# Fitting a nanobody to a bacterial DUF4242 domain

This site on a bacterial DUF4242 domain-containing protein poses a mixed chemical problem. A helical stretch offers small side chains and an aromatic ring among charged groups, with strands and loops alongside. A binder has to cover the nonpolar surface without leaving those charges poorly partnered.

Target sequence: MYIVVEHTITNPDVFFGLASRVAEAPSGINALQFFPSVSKDRAVCLWEAKSIDALKGFLEHLTAQSSRNTYYTVDSTKAMGLPSKKSAA

Starting nanobody: QVQLQESGGGLVQAGGSLRLSCAASGTLDNIHLMGWYRQAPGKERELVAGIVGDDMPIYADSVKGRFTISRDNAKNTVYLQMNSLKPEDTAVYYCAVARFSSGGRPRLLAYWGQGTQVTVSS

Predicted structure:
Amino acid sequence: MYIVVEHTITNPDVFFGLASRVAEAPSGINALQFFPSVSKDRAVCLWEAKSIDALKGFLEHLTAQSSRNTYYTVDSTKAMGLPSKKSAA
Amino acid sequence: QVQLQESGGGLVQAGGSLRLSCAASGTLDNIHLMGWYRQAPGKERELVAGIVGDDMPIYADSVKGRFTISRDNAKNTVYLQMNSLKPEDTAVYYCAVARFSSGGRPRLLAYWGQGTQVTVSS
Repeated sequence: MYIVVEHTITNPDVFFGLASRVAEAPSGINALQFFPSVSKDRAVCLWEAKSIDALKGFLEHLTAQSSRNTYYTVDSTKAMGLPSKKSAA
Repeated sequence: QVQLQESGGGLVQAGGSLRLSCAASGTLDNIHLMGWYRQAPGKERELVAGIVGDDMPIYADSVKGRFTISRDNAKNTVYLQMNSLKPEDTAVYYCAVARFSSGGRPRLLAYWGQGTQVTVSS
């Protein structure tokens, strides 16, 4: 499923420095899109994961020192502009 | 595929300096971050310094004012100048690249060097 994560960034250097660790997410958890604000106090991310709980299990520990996050599942039947679907897994 | 080769580590006395270099080769489009992480025994890898996008340096709070990151774009090489070294800087230092893959469904990928040991004696 697609999940949007909204970040309120409390420490930009730490937050941006997570990139290489974020890319080591477990199989099936992928960062697809990253939209940081110009002022670097907010970002919106598009993720792929099995569930919000699976994504939280990876992401909350990693971001604890640099952002507060809120999550919602994307209605992919009504969304526009989503990345190409993965092949059936 | 991205290959990373670190150099410049070693043993140094507290207060000393080292310069790390990391040469990147392979597929180097869409780089989001290129820089240095470190890992001490029993700890997670942590950012030391990086360049985000083309021009935004970032630093861990513990190294600000002592370490300077730079990049030679022509050689695809980043350098970490480490001054005023402390015993707590002792770790394996890893060069890292994070890039988005190409195509209609980009995803963030990470590449790591083999690591170079930095040891700061008191």

All structures and binding outcomes here are computed predictions, with no affinity measurements behind them. Numbering is sequential along each chain, not by an antibody scheme. Each variant is compared with its parent, the best design up to that point.

## CDR3 against the helix and strand

The first edit is A110I, in CDR3, where the binder's alanine rests on target Ser20. A110I is predicted to be neutral for binding, so the parent stays. Isoleucine adds target Ala23, but other CDR3 contacts disappear, including a backbone hydrogen bond to target Ala31, which may cancel the gain.

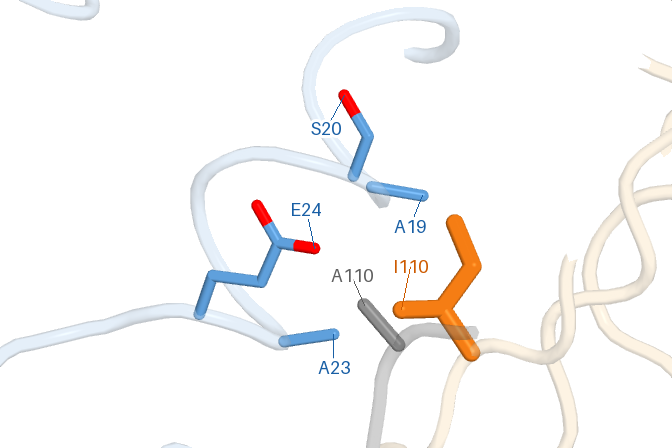
A110I beside target Ala19, Ser20, Ala23 and Glu24, with the old side chain gray, the new one orange and the target blue. Dashes in these pictures mark polar contacts in a single prediction; the text counts only contacts that most of the models share.

F100W changes a CDR3 phenylalanine that only grazes target Ala31, Leu32 and Phe34. The modelled interface is better than the parent's, and the edit is kept. Tryptophan packs against all three and target Gln33. Its larger ring probably spans a gap, outweighing the loss of binder Leu108's backbone hydrogen bond.

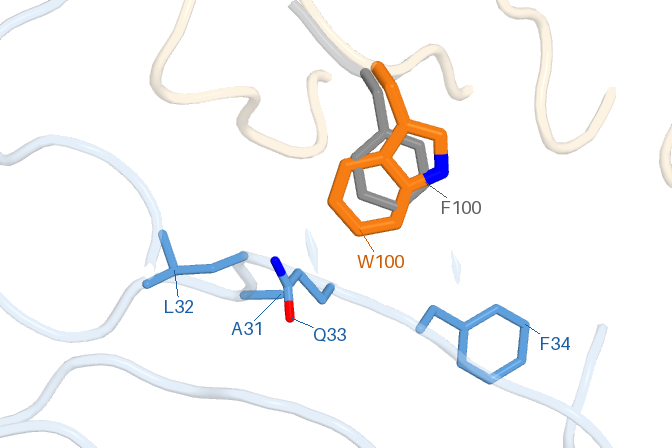
F100W with target Ala31, Leu32, Gln33 and Phe34.

W100S edits the same position, where tryptophan covers target Ala31 through Phe34. With serine introduced, the predicted verdict is severe impairment. No reliable pose emerges, so new contacts cannot be assigned, but a small polar side chain presumably leaves this patch uncovered.

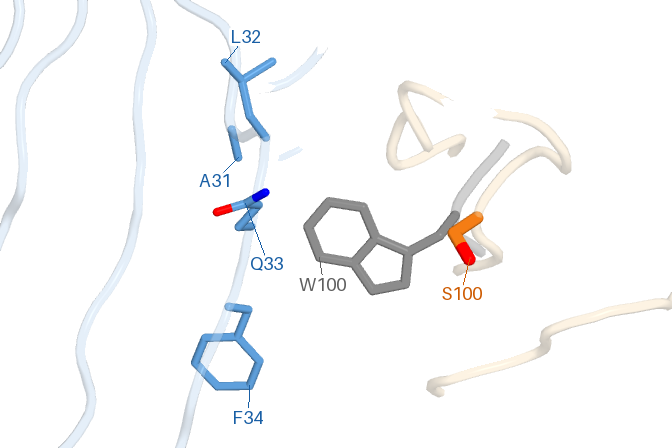
W100S laid onto the parent's pose, with target Ala31, Leu32, Gln33 and Phe34.

## Contacts across the three CDRs

In L33F+I58Y, the binder's CDR1 leucine starts on target Ala19 and its CDR2 isoleucine on target Asp13 and Phe16. Owing to this pair, the modelled complex weakens sharply and has no trustworthy pose. Either ring could be too bulky, and the variant cannot tell us which.

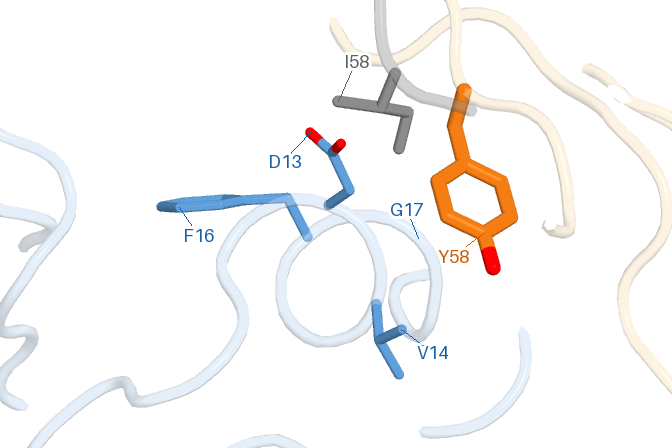
I58Y with target Asp13, Val14, Phe16 and Gly17.

H32L+R105Y pairs CDR1 with CDR3. Binder His32 lies on target Phe34, while binder Arg105 forms a salt bridge to target Glu48, hydrogen-bonds to Tyr2 and the Ser84 backbone, and packs on Leu32, Pro83 and Ser84. The calculation suggests better binding, and both edits carry forward.

The new leucine touches target Ala19 as well as Phe34. Tyrosine hydrogen-bonds to target Glu48 and lies against Leu32 and Pro83 through Lys85. A ring with a polar tip plausibly suits this mixed surface, though the credit belongs to the pair.

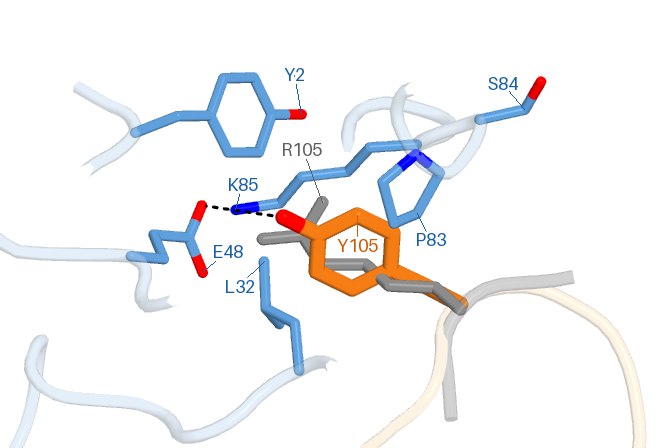
R105Y with target Tyr2, Leu32, Glu48, Pro83, Ser84 and Lys85.

A98N+W100I changes two CDR3 residues, an alanine on target Ala19 and Ser20 and the tryptophan on the target strand. Following these edits, the complex shows greatly impaired binding in the model. Asparagine gains a hydrogen bond to Ser20, but isoleucine finds no stable contact, and binder Leu32 and Leu33 lose their packing. Losing the ring is the likely cause, as with serine, although asparagine may contribute.

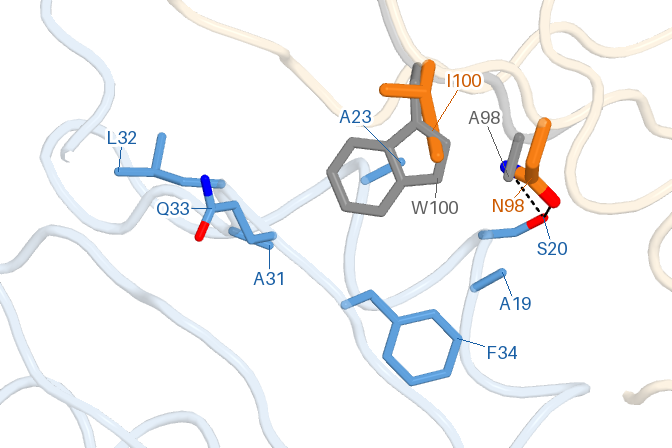
A98N+W100I with target Ala19, Ser20, Ala23 and Ala31 through Phe34.

## The CDR3 tip

P106G replaces a binder proline seated on target Leu32 and Pro83. The edit is predicted to be unfavorable for binding. Glycine merely brushes target Ala31 and Leu32, and although binder Leu108 regains its backbone hydrogen bond, the loop probably misses proline's packing and rigidity.

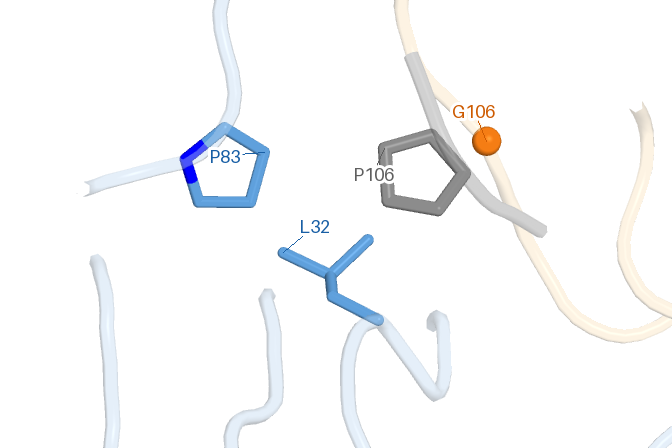
P106G with target Leu32 and Pro83.

Y105D acts on the binder tyrosine that hydrogen-bonds to target Glu48 and covers Leu32 and Pro83 through Lys85. The computed interface is worse than the parent's. Aspartate makes only glancing contact with target Lys85, and new hydrogen bonds from binder Arg107 and Leu108 do not compensate. It is probably too short, and its charge is a poor match for Glu48.

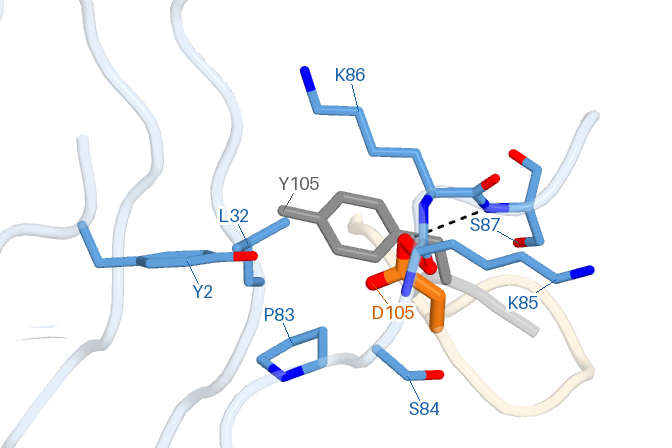
Y105D with target Tyr2, Leu32 and Pro83 through Ser87.

## CDR2 and CDR3 along the helix

I58R alters the CDR2 isoleucine lying on target Asp13 and Phe16. If it is introduced, the predicted result is a large impairment. Arginine makes a salt bridge to Asp13 but also approaches the positive target Lys40. Binder Asp61 ends up near Asp13, binder Met56 loses its packing, and binder Tyr59 loses its backbone hydrogen bond. The salt bridge apparently costs CDR2 its fit.

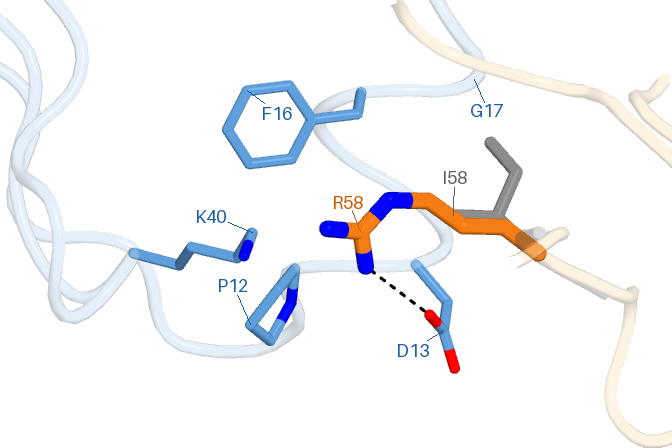
I58R with target Pro12, Asp13, Phe16, Gly17 and Lys40.

L108Y changes a CDR3 leucine that sits on target Val22 and Ala23. With this edit the complex is expected to hold about as before, and leucine stays. Tyrosine keeps those contacts, adds target Ala19 and Ala31, and hydrogen-bonds to the Ala19 backbone. The contacts do not explain why this brings no gain.

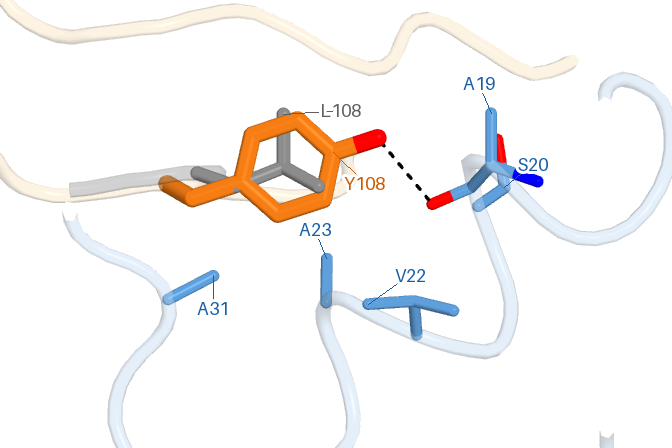
L108Y with target Ala19, Ser20, Val22, Ala23 and Ala31.

In Y59L+A98L, the binder's CDR2 tyrosine hydrogen-bonds through its backbone to target Asp13, and its CDR3 alanine touches target Ala19 and Ser20. Modelling suggests better binding, making this the new parent. Both leucines keep the old partners. Binder Leu108 gains target Ala19 as binder Leu32 and Leu33 leave it, and binder Trp100 loses target Gln33. Leu98 may fill the space over the helix better, but neither edit is tested alone.

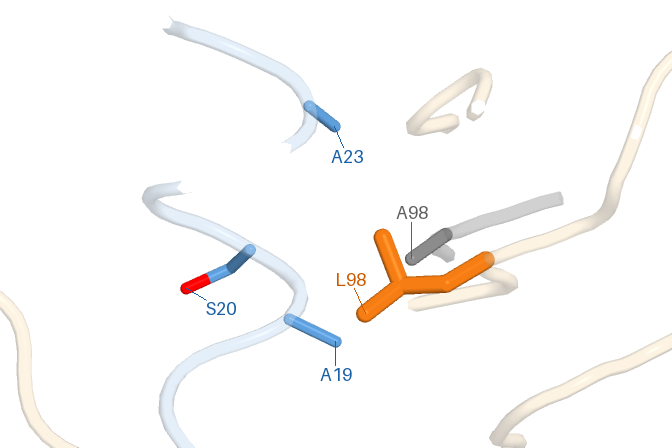
A98L with target Ala19, Ser20 and Ala23.

I58F returns to the binder isoleucine on target Asp13 and Phe16. Following the edit, predicted binding is badly impaired. The ring also reaches target Pro12 and Lys40, yet binder Leu59 and Trp112 lose their hydrogen bonds, and binder Asp61 again nears Asp13. Since an uncharged ring does much the same damage as arginine, size or shape is the likely problem.

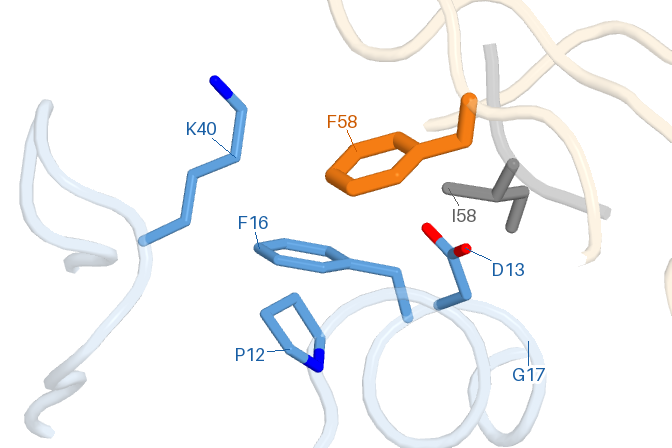
I58F with target Pro12, Asp13, Phe16, Gly17 and Lys40.

## CDR1 and the CDR3 loop

L33G removes a CDR1 side chain that by now only skims target Phe16. The edit is predicted to be strongly unfavorable, leaving no dependable pose. So faint a contact cannot explain that. Leucine may instead support the binder's own loops.

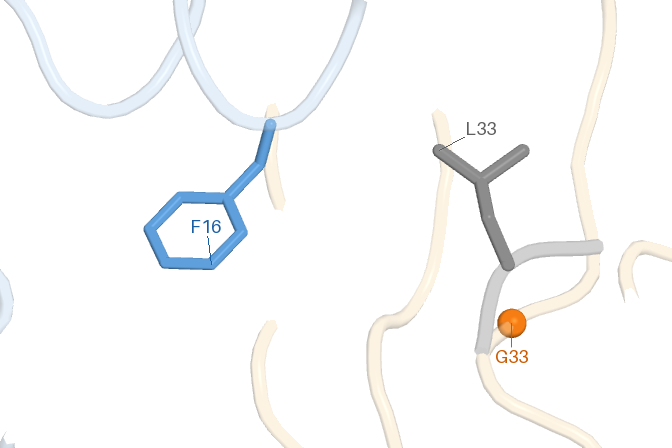
L33G with target Phe16.

P106F revisits the binder proline on target Leu32 and Pro83. The interface is computed to be poorer than the parent's. Phenylalanine hardly reaches target Ala31 and Leu32, while binder Trp100 and Tyr105 each lose some packing. With both glycine and phenylalanine falling short, proline probably serves to shape the loop.

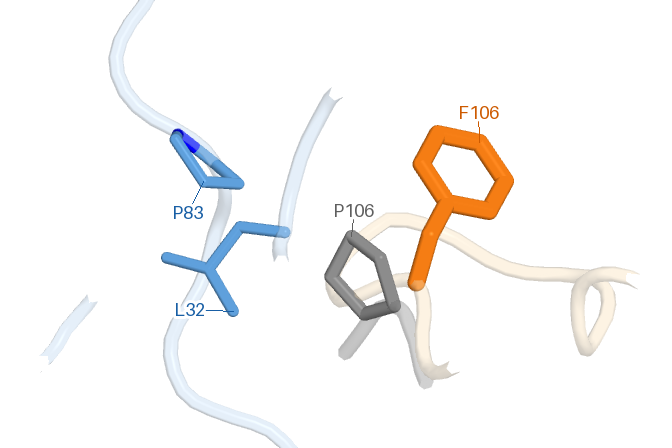
P106F with target Leu32 and Pro83.

L98A+Y105R restores two starting residues. Binder Leu98 covers target Ala19 and Ser20, and binder Tyr105 hydrogen-bonds to target Tyr2 and Glu48 while packing on Leu32, Glu48 and Pro83 through Lys85. If both are reverted, the predicted verdict is impairment. Arginine recovers the Glu48 salt bridge but misses target Leu32 and Lys85, alanine lets go of Ser20, and binder Pro106 loses its packing. Nonpolar coverage seems to outweigh the ion pair, though the two edits cannot be separated.

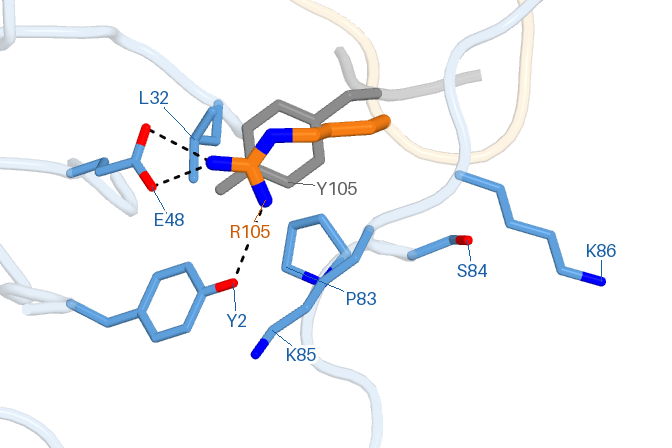
Y105R with target Tyr2, Leu32, Glu48 and Pro83 through Lys86.

## The edges of the interface

A110L enlarges a CDR3 alanine that now sits just within reach of target Ala23. Owing to the edit, the predicted complex weakens. Leucine packs on target Ser20, Ala23 and Glu24, but binder Leu108 loses target Ala19. As with isoleucine earlier, added bulk here seems to cost neighboring contacts.

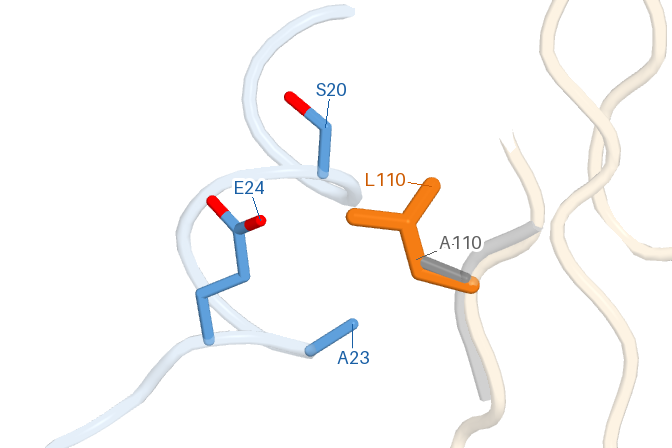
A110L with target Ser20, Ala23 and Glu24.

L59I swaps the CDR2 leucine whose backbone hydrogen-bonds to target Asp13. The calculation suggests essentially unchanged binding, so the parent stands. Isoleucine keeps the bond, as might be expected of a main-chain contact.

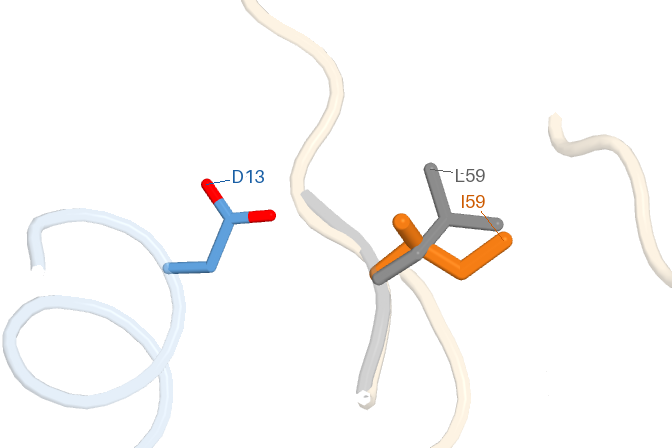
L59I with target Asp13.

P57H+L108Y combines a CDR2 proline at the fringe of target Asp13 with the CDR3 leucine on target Ala19, Val22 and Ala23. Following these edits, the modelled complex shows impaired binding. Histidine stays marginal, tyrosine again hydrogen-bonds to the Ala19 backbone, and binder Trp112 loses its bond to target Glu24. L108Y alone was neutral, which casts suspicion on P57H, but that was on a different parent.

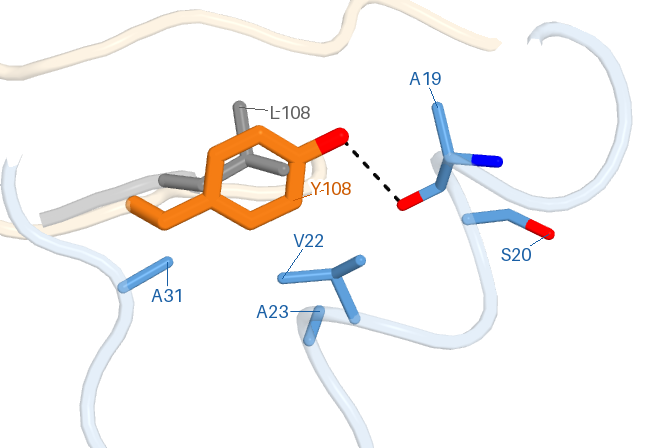
L108Y with target Ala19, Ser20, Val22, Ala23 and Ala31.

R107K edits a CDR3 arginine in slight contact with target Ala31. It is predicted to be neutral for binding and is not kept. Lysine is just as peripheral and preserves the charge, so probably little changes.

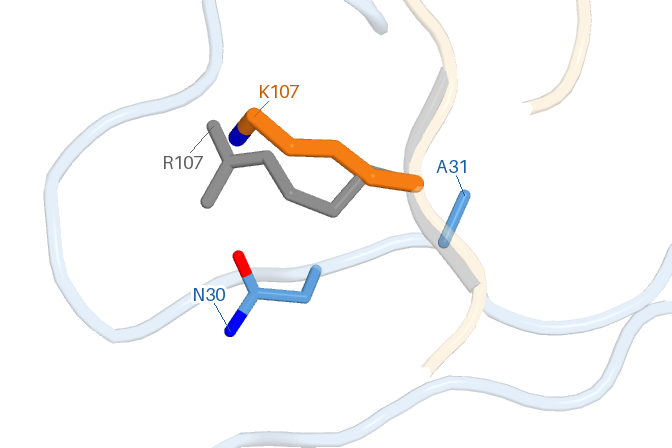
R107K with target Asn30 and Ala31.

## What this target wants

The best design carries H32L+Y59L+A98L+F100W+R105Y. It has a confidently modelled interface and is predicted to bind far better than the starting nanobody.

Final nanobody: QVQLQESGGGLVQAGGSLRLSCAASGTLDNILLMGWYRQAPGKERELVAGIVGDDMPILADSVKGRFTISRDNAKNTVYLQMNSLKPEDTAVYYCAVLRWSSGGYPRLLAYWGQGTQVTVSS

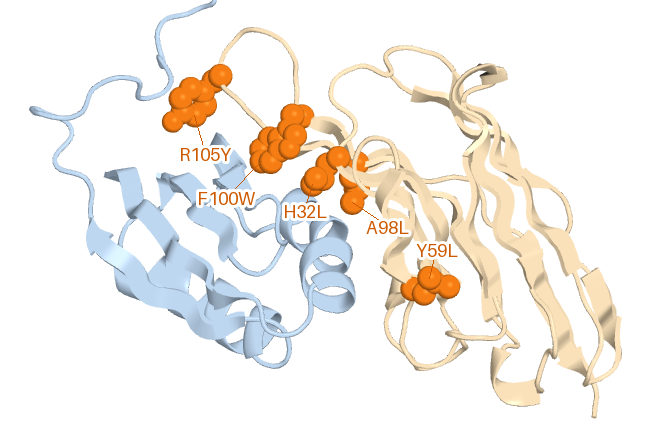
The whole final complex, with the target pale blue, the binder pale orange and side chains that differ from the start as orange spheres.

The predictions favor a CDR3 that covers the target broadly. Binder position 100 wants a large aromatic, tryptophan being the best tried, over target Ala31, Leu32 and Phe34. Position 105 suits tyrosine, which combines packing with hydrogen bonds to target Tyr2 and Glu48, and position 106 prefers proline. Leucines at binder positions 32, 98 and 108 cover target Phe34 and the helix, although the first two arrived only in paired edits.

In CDR2, the models favor a compact isoleucine at 58 against target Phe16 and an intact backbone hydrogen bond from 59 to target Asp13. The framework contributes too, though it is never edited: binder Glu44 and Lys64 pair with target Arg21 and Asp13, and binder Tyr37 and Trp112 hydrogen-bond to the helix.

The predictions argue against shrinking binder position 100, putting arginine or a ring at 58, aspartate at 105 or glycine at 33, and extra bulk at 110 brings no benefit. On this surface, a new contact seems worthwhile only when the surrounding fit survives it.